# In silico optimisation of a nanobody against a bacterial VRR-NUC domain-containing protein

## Sequences

The target is a bacterial VRR-NUC domain-containing protein, a family associated with nucleases; the sequence may be one domain of it. The binder is a nanobody of 121 residues. Both chains are numbered sequentially as shown.

Target: MTPEGKVKKQVKKILDDIGAYHFSPMTAGFGRSGVPDIIACVKGKFIGIECKAGKNEPTLLQKHNMKLINQSGGLSIVVNESNIEALLTLVKEI

Starting binder: QVQLQESGGGLVQAGGSLRLSCAASGRTNNILRMGWYRQAPGKERELVATISWSGDTRYADSVRGRFTIARDNAKNTVYLQMNSLNPEDTAVYYCNALRRSDDGRGFVRYWGQGTQVTVSS

A model of the two together, with the target as the first chain:
């Protein structure tokens, strides 16, 4: 399991524990490139979640998708090993 | 990037009512929560009331039951209905907006210029 895969698994557990609907987009050469690792619906809000290992940054394509999500009224969050709790903080403010 | 314009302040007798409004303009996408803080002379700024995008409200204990916050998301506007006012409610009331940062890593807070509310005995 990759380091980013471990972060993704932790995020999915948090989403399950709070009862949020979520899924992981699969874009193997079809559809939109650079989509978030996890899409969640929390209190009716569309949230794109980028899962990163350590200090890794979103790619330019991932940043573009986050911008489009934001422009459409959704939210985005970048999560790594050190800030997993930031997801719960975001949920609290919705 | 976000501008907040308060209105509705003024002078009112104890026991009276006022309704504050705050309109957000500029980059208003992803405003998650809006509301009001207040600051009396010589005191620290304190939370009064906030309301989230989903309608979740928070009130200071000192105003619970007397003040009601409401929102109109289509107009990016919040309203504070203040009833049963007493002299201790005298303060400058500041609109506040909490917006999700575009980089997905934090929040940005914006403040209005403030509107004076004065409650005479």
């Amino acid at each position: 399991m990759t380091p980013e895969g471990k972060v993704k698994k932790q995020v999915k557990k948090i989403l399950d524990d709070i009862g949020a609907y979520h899924f992981s987009p699969m874009t193997a050469g079809f559809g939109r490139s650079g989509v978030p690792d996890i899409i969640a619906c929390v209190k009716g809000k569309f949230i794109g979640i980028e899962c990163k290992a350590g200090k890794n940054e979103p790619t330019l394509l991932q940043k573009h998708n986050m911008k489009l999500i934001n422009q459409s009224g959704g939210l985005s969050i970048v999560v790594n090993e050190s800030n997993i709790e930031a997801l719960l903080t975001l949920v609290k403010e919705i | 990037q976000v501008q907040l314009q308060e209105s509705g302040g003024g002078l009112v007798q104890a026991g009276g009512s006022l309704r504050l409004s705050c309109a957000a303009s500029g980059r208003t996408n992803n405003i998650l929560r809006m509301g009001w803080y207040r600051q009396a002379p010589g005191k620290e700024r304190e939370l009064v009331a906030t309301i989230s995008w989903s309608g979740d409200t928070r009130y200071a204990d000192s105003v619970r039951g007397r003040f009601t916050i409401a929102r109109d998301n289509a107009k990016n506007t919040v309203y504070l209905q203040m009833n049963s006012l007493n002299p201790e409610d005298t303060a400058v009331y500041y609109c506040n907006a909490l917006r999700r940062s575009d980089d997905g890593r934090g929040f940005v807070r914006y403040w209005g210029q403030g509107t004076q509310v004065t409650v005479s005995s």

## The site

The structures were computed, and every shift in binding was likewise a prediction, not a laboratory result.

The target surface combines the strand residues K45 and L75–V78, the helix residues N70, T89, L90, K92 and E93, and loops containing K43, G44, N56, E57 and N83, with I94 at the end of the last helix. It is a greasy strip of L75, I77, V78 and L90 edged with charge.

In the starting model, binder CDR1 placed N29 and N30 at target N70, L32 on L75 and E93, and R33 in a salt bridge with E93. In CDR2, W53 lay over G44 and K45, while S52 and S54 bonded to the backbone of I94. In CDR3, R100 lay on L75 and I77, R105 paired with E57, and F107 covered T89 and L90.

Each round mutated the template, meaning the best design so far.

## Round 1: D56→Y / D102→S

D56→Y (CDR2) and D102→S (CDR3) together underperformed the template in silico by a wide margin, so the starting design remained the template. D56 had only grazed target I94, whereas Y56 lay against K43. D102 had bonded to N70 through its backbone, and S102 made no lasting contact. Binder R33 and R105 gained hydrogen bonds, so the contacts do not explain so large a drop.

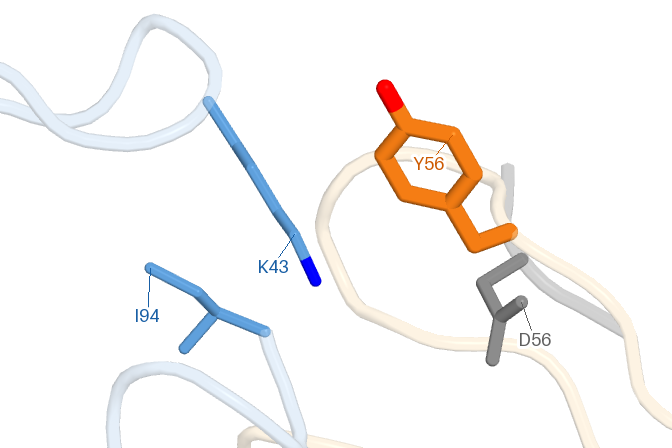
D56→Y beside target K43 and I94, with the old side chain in gray, the new one in orange and the target in blue. Only one of the repeated predictions is pictured each time, with dashes for its possible hydrogen bonds; only those that persist from model to model count as bonds in the text.

## Round 2: W53→E / R105→N / F107→W

The combination of W53→E in CDR2 with R105→N and F107→W in CDR3 was far behind the template, which it underperformed in silico; the template was kept. E53 exchanged tryptophan's packing on target G44 and K45 for a salt bridge with K45. W107 still covered T89 and L90. N105 lost the salt bridge with E57 and most of the contact with V78, perhaps because asparagine is short and polar. Binder N29 and N30 also lost contacts, and the three effects cannot be separated.

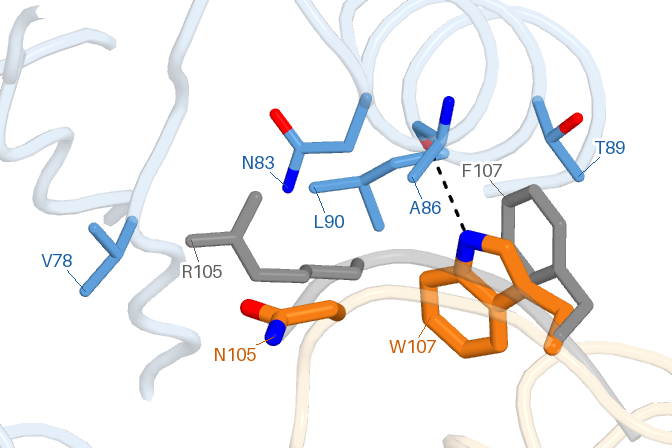
F107→W and R105→N near target V78, N83, A86, T89 and L90, with the old binder laid onto the new pose.

## Round 3: N30→S / R100→I / R105→I

N30→S in CDR1, made with R100→I and R105→I in CDR3, outperformed the template in silico and became the new template. S30 gave up the hydrogen bond to target N70, and I100 only brushed L75 and S76, where arginine had packed more fully. I105 lost the salt bridge with E57 but stayed on V78, and its backbone bonded to N83. A plausible contributor is the match between isoleucine and valine, both hydrophobic, though no single mutation can be credited.

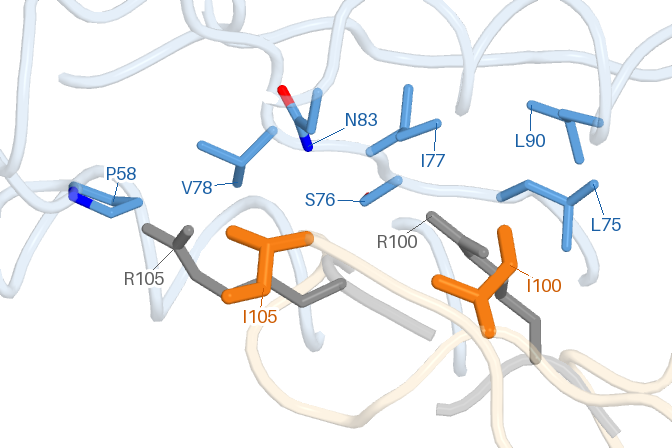
R100→I and R105→I, with target P58, L75, S76, I77, V78, N83 and L90.

## Round 4: S30→R / L32→T

Two CDR1 mutations, S30→R and L32→T, underperformed in silico by a large margin, and the template stood. R30 gained much: a hydrogen bond to target N70, another to the backbone of S76, and packing on L75. T32, however, kept only E93 and I94 of leucine's contacts, losing L75 and L90. Threonine is smaller and more polar than leucine, which may be why the greasy contact shrank.

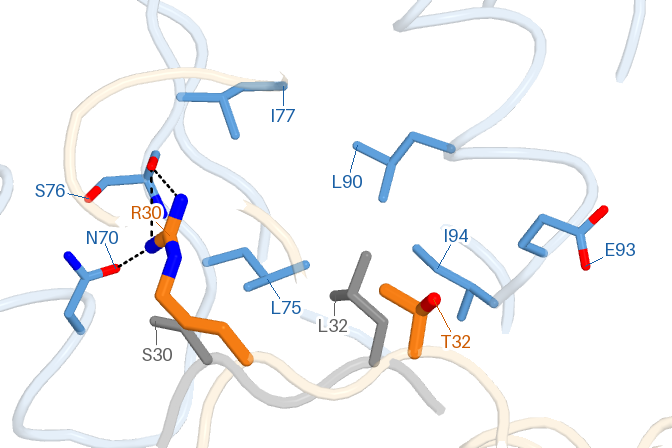
L32→T and S30→R, with target N70, L75, S76, I77, L90, E93 and I94.

## Round 5: D103→P / F107→Y

In CDR3, D103→P and F107→Y were introduced together and underperformed the template in silico, which therefore carried on unchanged. Y107 kept phenylalanine's packing on target A86, T89 and L90 and added hydrogen bonds to the backbones of A86 and L90. P103 still grazed M66 but left V78. Nearby, the backbone bonds from binder G104 to V78 and from I105 to N83 disappeared. Proline's rigidity may have disturbed the loop.

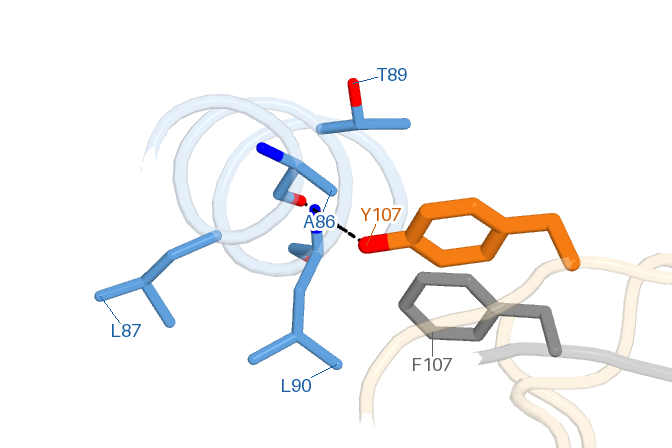
F107→Y, with target A86, L87, T89 and L90.

## Round 6: S54→P / I100→V / D103→A

S54→P in CDR2, with I100→V and D103→A in CDR3, fell far short: the trio underperformed in silico and the template was retained. V100 and A103 made much the same light contacts as before. P54 packed on target I94 but lost K43 and the hydrogen bond to I94's backbone, as might be expected of a side chain with no hydroxyl. Binder L32 and W53 also lost some packing.

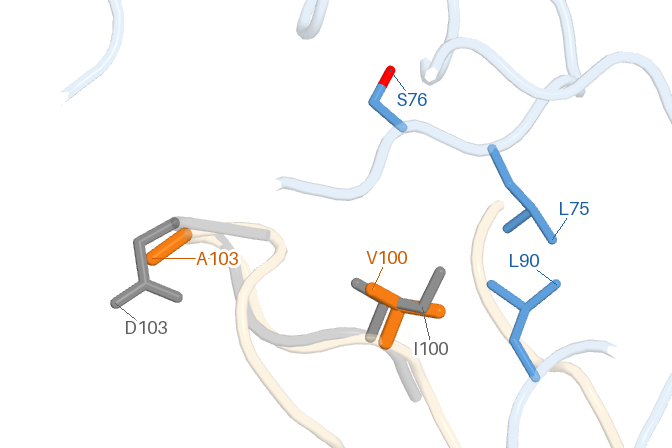
I100→V and D103→A, with target L75, S76 and L90.

## Round 7: L32→N / S52→Y

With L32→N in CDR1 and S52→Y in CDR2, the binder underperformed in silico by a wide margin, leaving the template in place. In the template, L32 packed on target L75, L90, E93 and I94, and S52 bonded to the backbone of I94. The model of the double mutant was too uncertain for its contacts to be read. Polar asparagine is a poor substitute for leucine on a hydrophobic patch, which may have contributed.

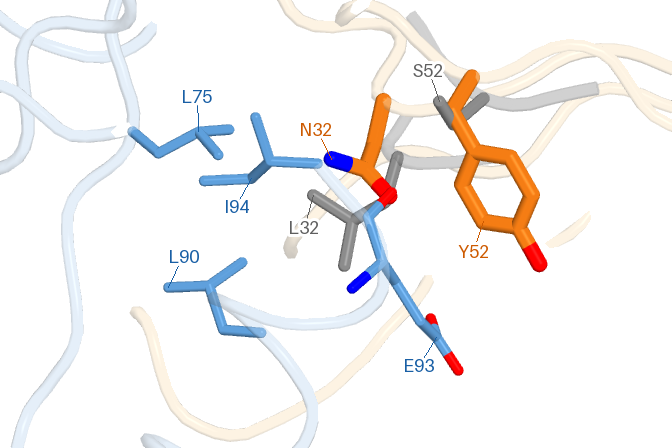
L32→N and S52→Y, with target L75, L90, E93 and I94.

## Round 8: I100→L / I105→R

I100→L and I105→R, both in CDR3, outperformed the template in silico, and the pair was carried forward as the new template. L100 packed on target L75 and I77, where isoleucine had only brushed the surface. R105 held the packing on V78 and the backbone bond to N83, while its side chain added a hydrogen bond to the backbone of N56. Arginine can offer both a long hydrocarbon stem and a polar end, which may suit this spot. The two mutations' shares remain unknown.

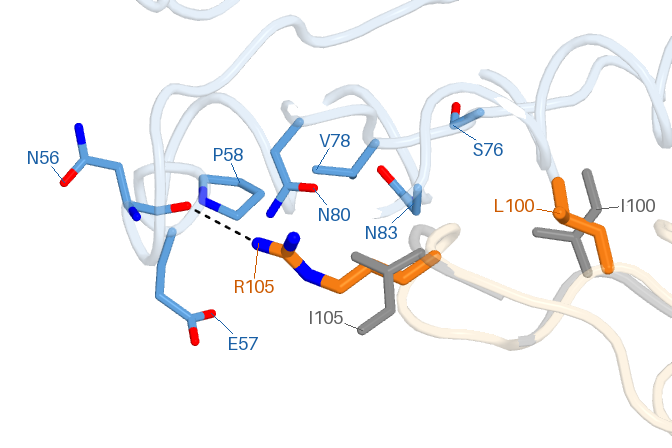
I105→R and I100→L, with target N56, E57, P58, S76, V78, N80 and N83.

## Round 9: N29→S / S30→G

Neither better nor worse, N29→S and S30→G in CDR1 matched the template in silico, and the template was not replaced. N29 had packed on target N70 and bonded to its backbone; S29 merely grazed it. G30 kept a faint touch on L75. The contact with N70 may therefore add little to the prediction, although two small effects could have cancelled.

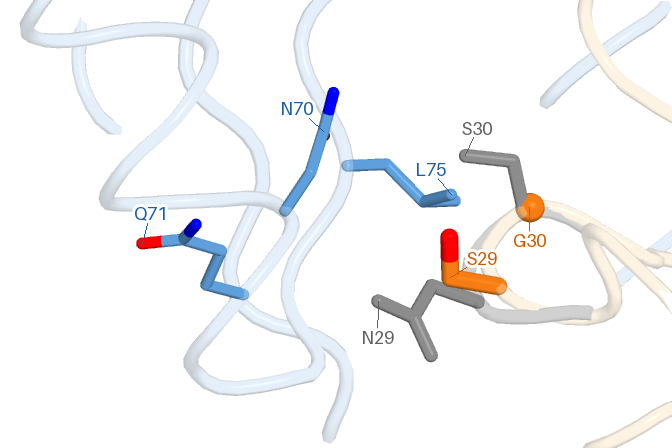
N29→S and S30→G, with target N70, Q71 and L75.

## Round 10: R33→I / S54→D

R33→I in CDR1 and S54→D in CDR2 jointly underperformed the template in silico, again by a large margin, and were dropped. I33 could only graze target E93, where arginine had formed a salt bridge; an uncharged side chain cannot replace that pairing, a likely part of the loss. D54 formed its own salt bridge with K43 but gave up the hydrogen bond to I94's backbone.

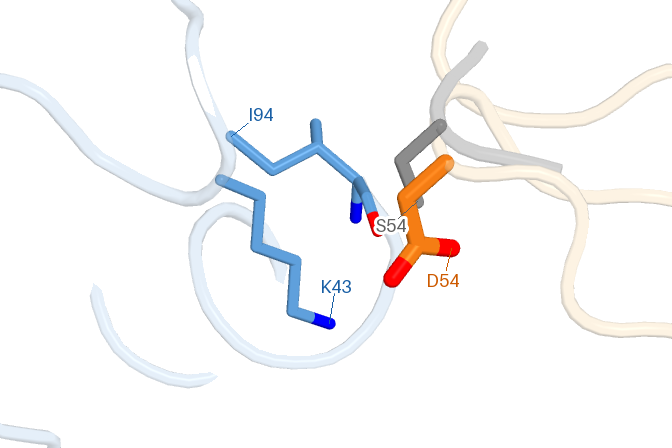
S54→D, with target K43 and I94.

## Round 11: S30→K / S54→L / L100→S

One mutation in each loop, S30→K, S54→L and L100→S, gave a design that underperformed in silico, and the template stayed. K30 packed on target N70 and L75. L54 packed on K43 and I94 but lost the bond to I94's backbone. S100 was left grazing L75 and I77, probably because serine is too small and polar to cover them. Binder L32 also lost L75 and E93.

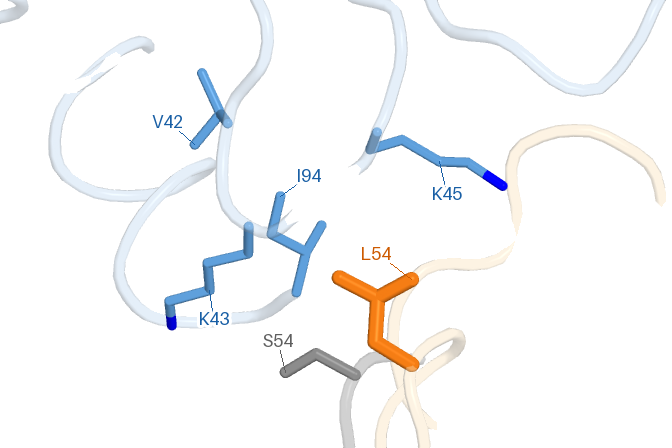
S54→L, with target V42, K43, K45 and I94.

## Round 12: S52→T / S54→T / D103→S

S52→T and S54→T in CDR2, plus D103→S in CDR3, underperformed the template in silico and were not kept. Both threonines preserved the hydrogen bonds to the backbone of target I94. T52 shifted its packing from I94 to E93, T54 added packing on I94, and S103 touched M66 and V78 as lightly as aspartate had. Binder W53 lost G44, but the contacts as a whole do not account for the decline.

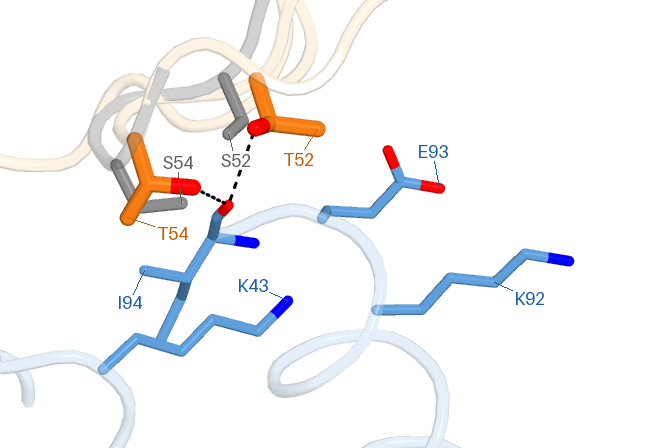
S52→T and S54→T, with target K43, K92, E93 and I94.

## Round 13: L32→E / S54→G

L32→E in CDR1 and S54→G in CDR2 underperformed in silico by a wide margin, and the template persisted. E32 formed a salt bridge with target K45 and still packed on L75 and I94, but it left L90. G54, lacking a side chain, made no lasting contact. Binder S52 also lost its bond to I94's backbone. Putting a charge where leucine had met a largely hydrophobic patch may have cost more than the salt bridge returned.

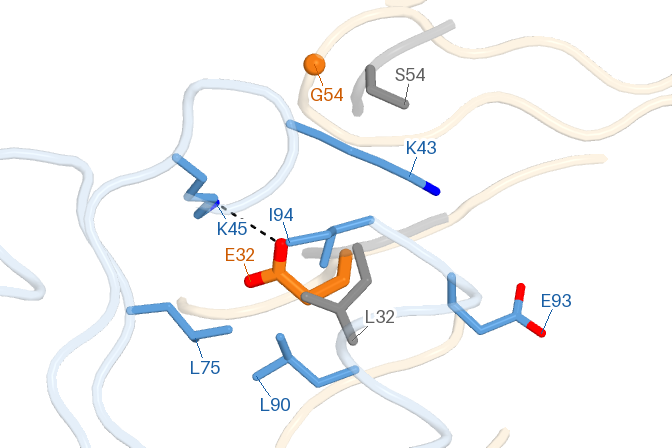
L32→E and S54→G, with target K43, K45, L75, L90, E93 and I94.

## Round 14: S30→N / S52→G

S30→N in CDR1 and S52→G in CDR2 left the in silico result about level with the template, which was kept. N30 regained the hydrogen bond to target N70 and packed on L75. G52 only grazed E93 and I94, losing serine's bond to I94's backbone. Binder R33 and R58 gained bonds to the backbones of E93 and K92, so gains and losses may have balanced.

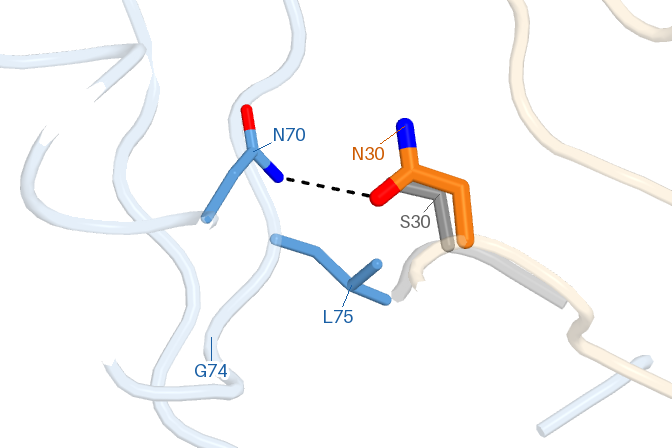
S30→N, with target N70, G74 and L75.

## Round 15: G104→P / F107→Y

A second test of F107→Y, now paired with G104→P in CDR3, performed on a par with the template in silico and did not displace it. P104 packed on target M66, S76, I77 and V78, and the backbone bond to V78 remained. Y107 again packed like phenylalanine and bonded to the backbones of A86 and L90. The contacts do not show why these additions brought no predicted gain.

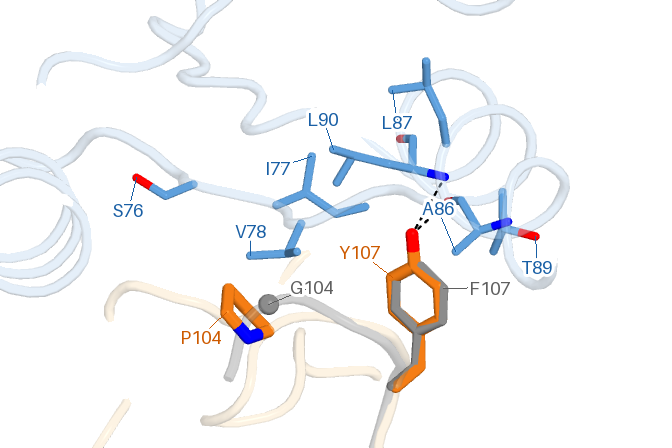
F107→Y and G104→P, with target S76, I77, V78, A86, L87, T89 and L90.

## Round 16: L98→P / G104→E

L98→P and G104→E, both in CDR3, underperformed the template in silico by a large margin and were rejected. P98 lost leucine's packing on target E93, possibly because proline is more compact. E104 bonded to N70, packed on S76 and kept the backbone bond to V78. Binder S52 lost its packing on I94. Which mutation did more harm is unresolved.

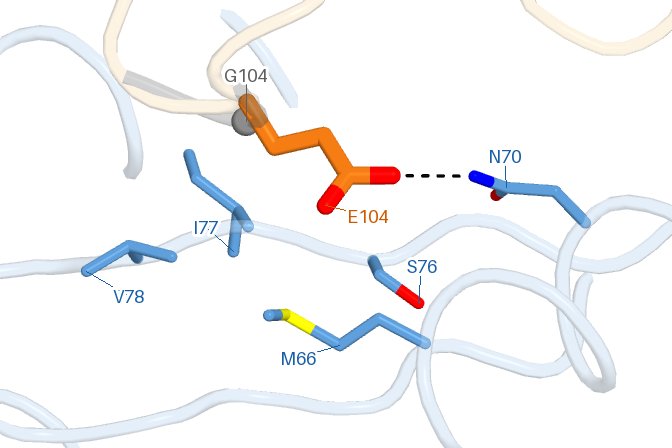
G104→E, with target M66, N70, S76, I77 and V78.

## The final sequence

The overall best was the template set in round 8. It differs from the starting binder by N30→S and R100→L, position 105 having returned to arginine, and it outperformed the start in silico by a wide margin.

Final binder: QVQLQESGGGLVQAGGSLRLSCAASGRTNSILRMGWYRQAPGKERELVATISWSGDTRYADSVRGRFTIARDNAKNTVYLQMNSLNPEDTAVYYCNALRLSDDGRGFVRYWGQGTQVTVSS

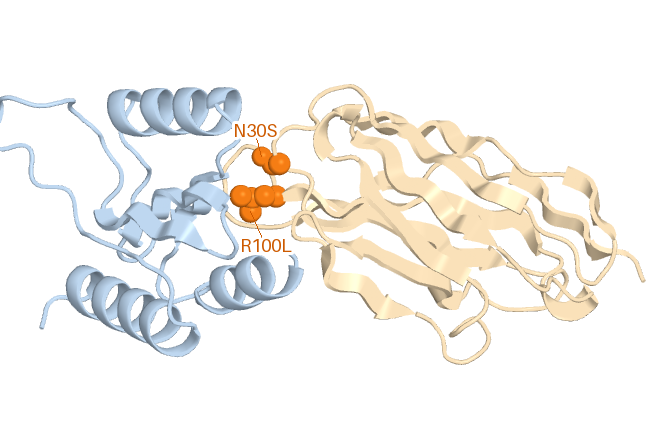
The final complex, with the target in pale blue, the binder in pale orange and the side chains that differ from the start as orange spheres.

## What this target wants from a binder

The predictions favor a hydrophobic centre with charge at its edges. At binder position 32, leucine covers target L75, L90 and I94; asparagine, threonine and glutamate all appeared in much weaker designs, always with a partner mutation. At 100, leucine on L75 and I77 belongs to the best design, and serine to a poorer one. At 107, an aromatic ring suits A86, T89 and L90, with tyrosine giving no clear advantage over phenylalanine.

Position 33 favors arginine to pair with E93. Position 105 favors a side chain that stays on V78: isoleucine and arginine both served, arginine in the best design. Serine at 54 bonds to I94's backbone, and every replacement there came in a weaker design, though never alone. Tryptophan at 53 and leucine at 98 are also best kept, on the thinner evidence of one combined test each.

Positions 29 and 30 look tolerant, since small or polar side chains there made little predicted difference. The main things to avoid are polar or charged replacements for L32, loss of the charge at 33, and proline at 54, 98 or 103, with the caution that each was tested only in combination. New contacts alone are a poor guide: several designs gained hydrogen bonds or salt bridges and were still predicted to be weaker.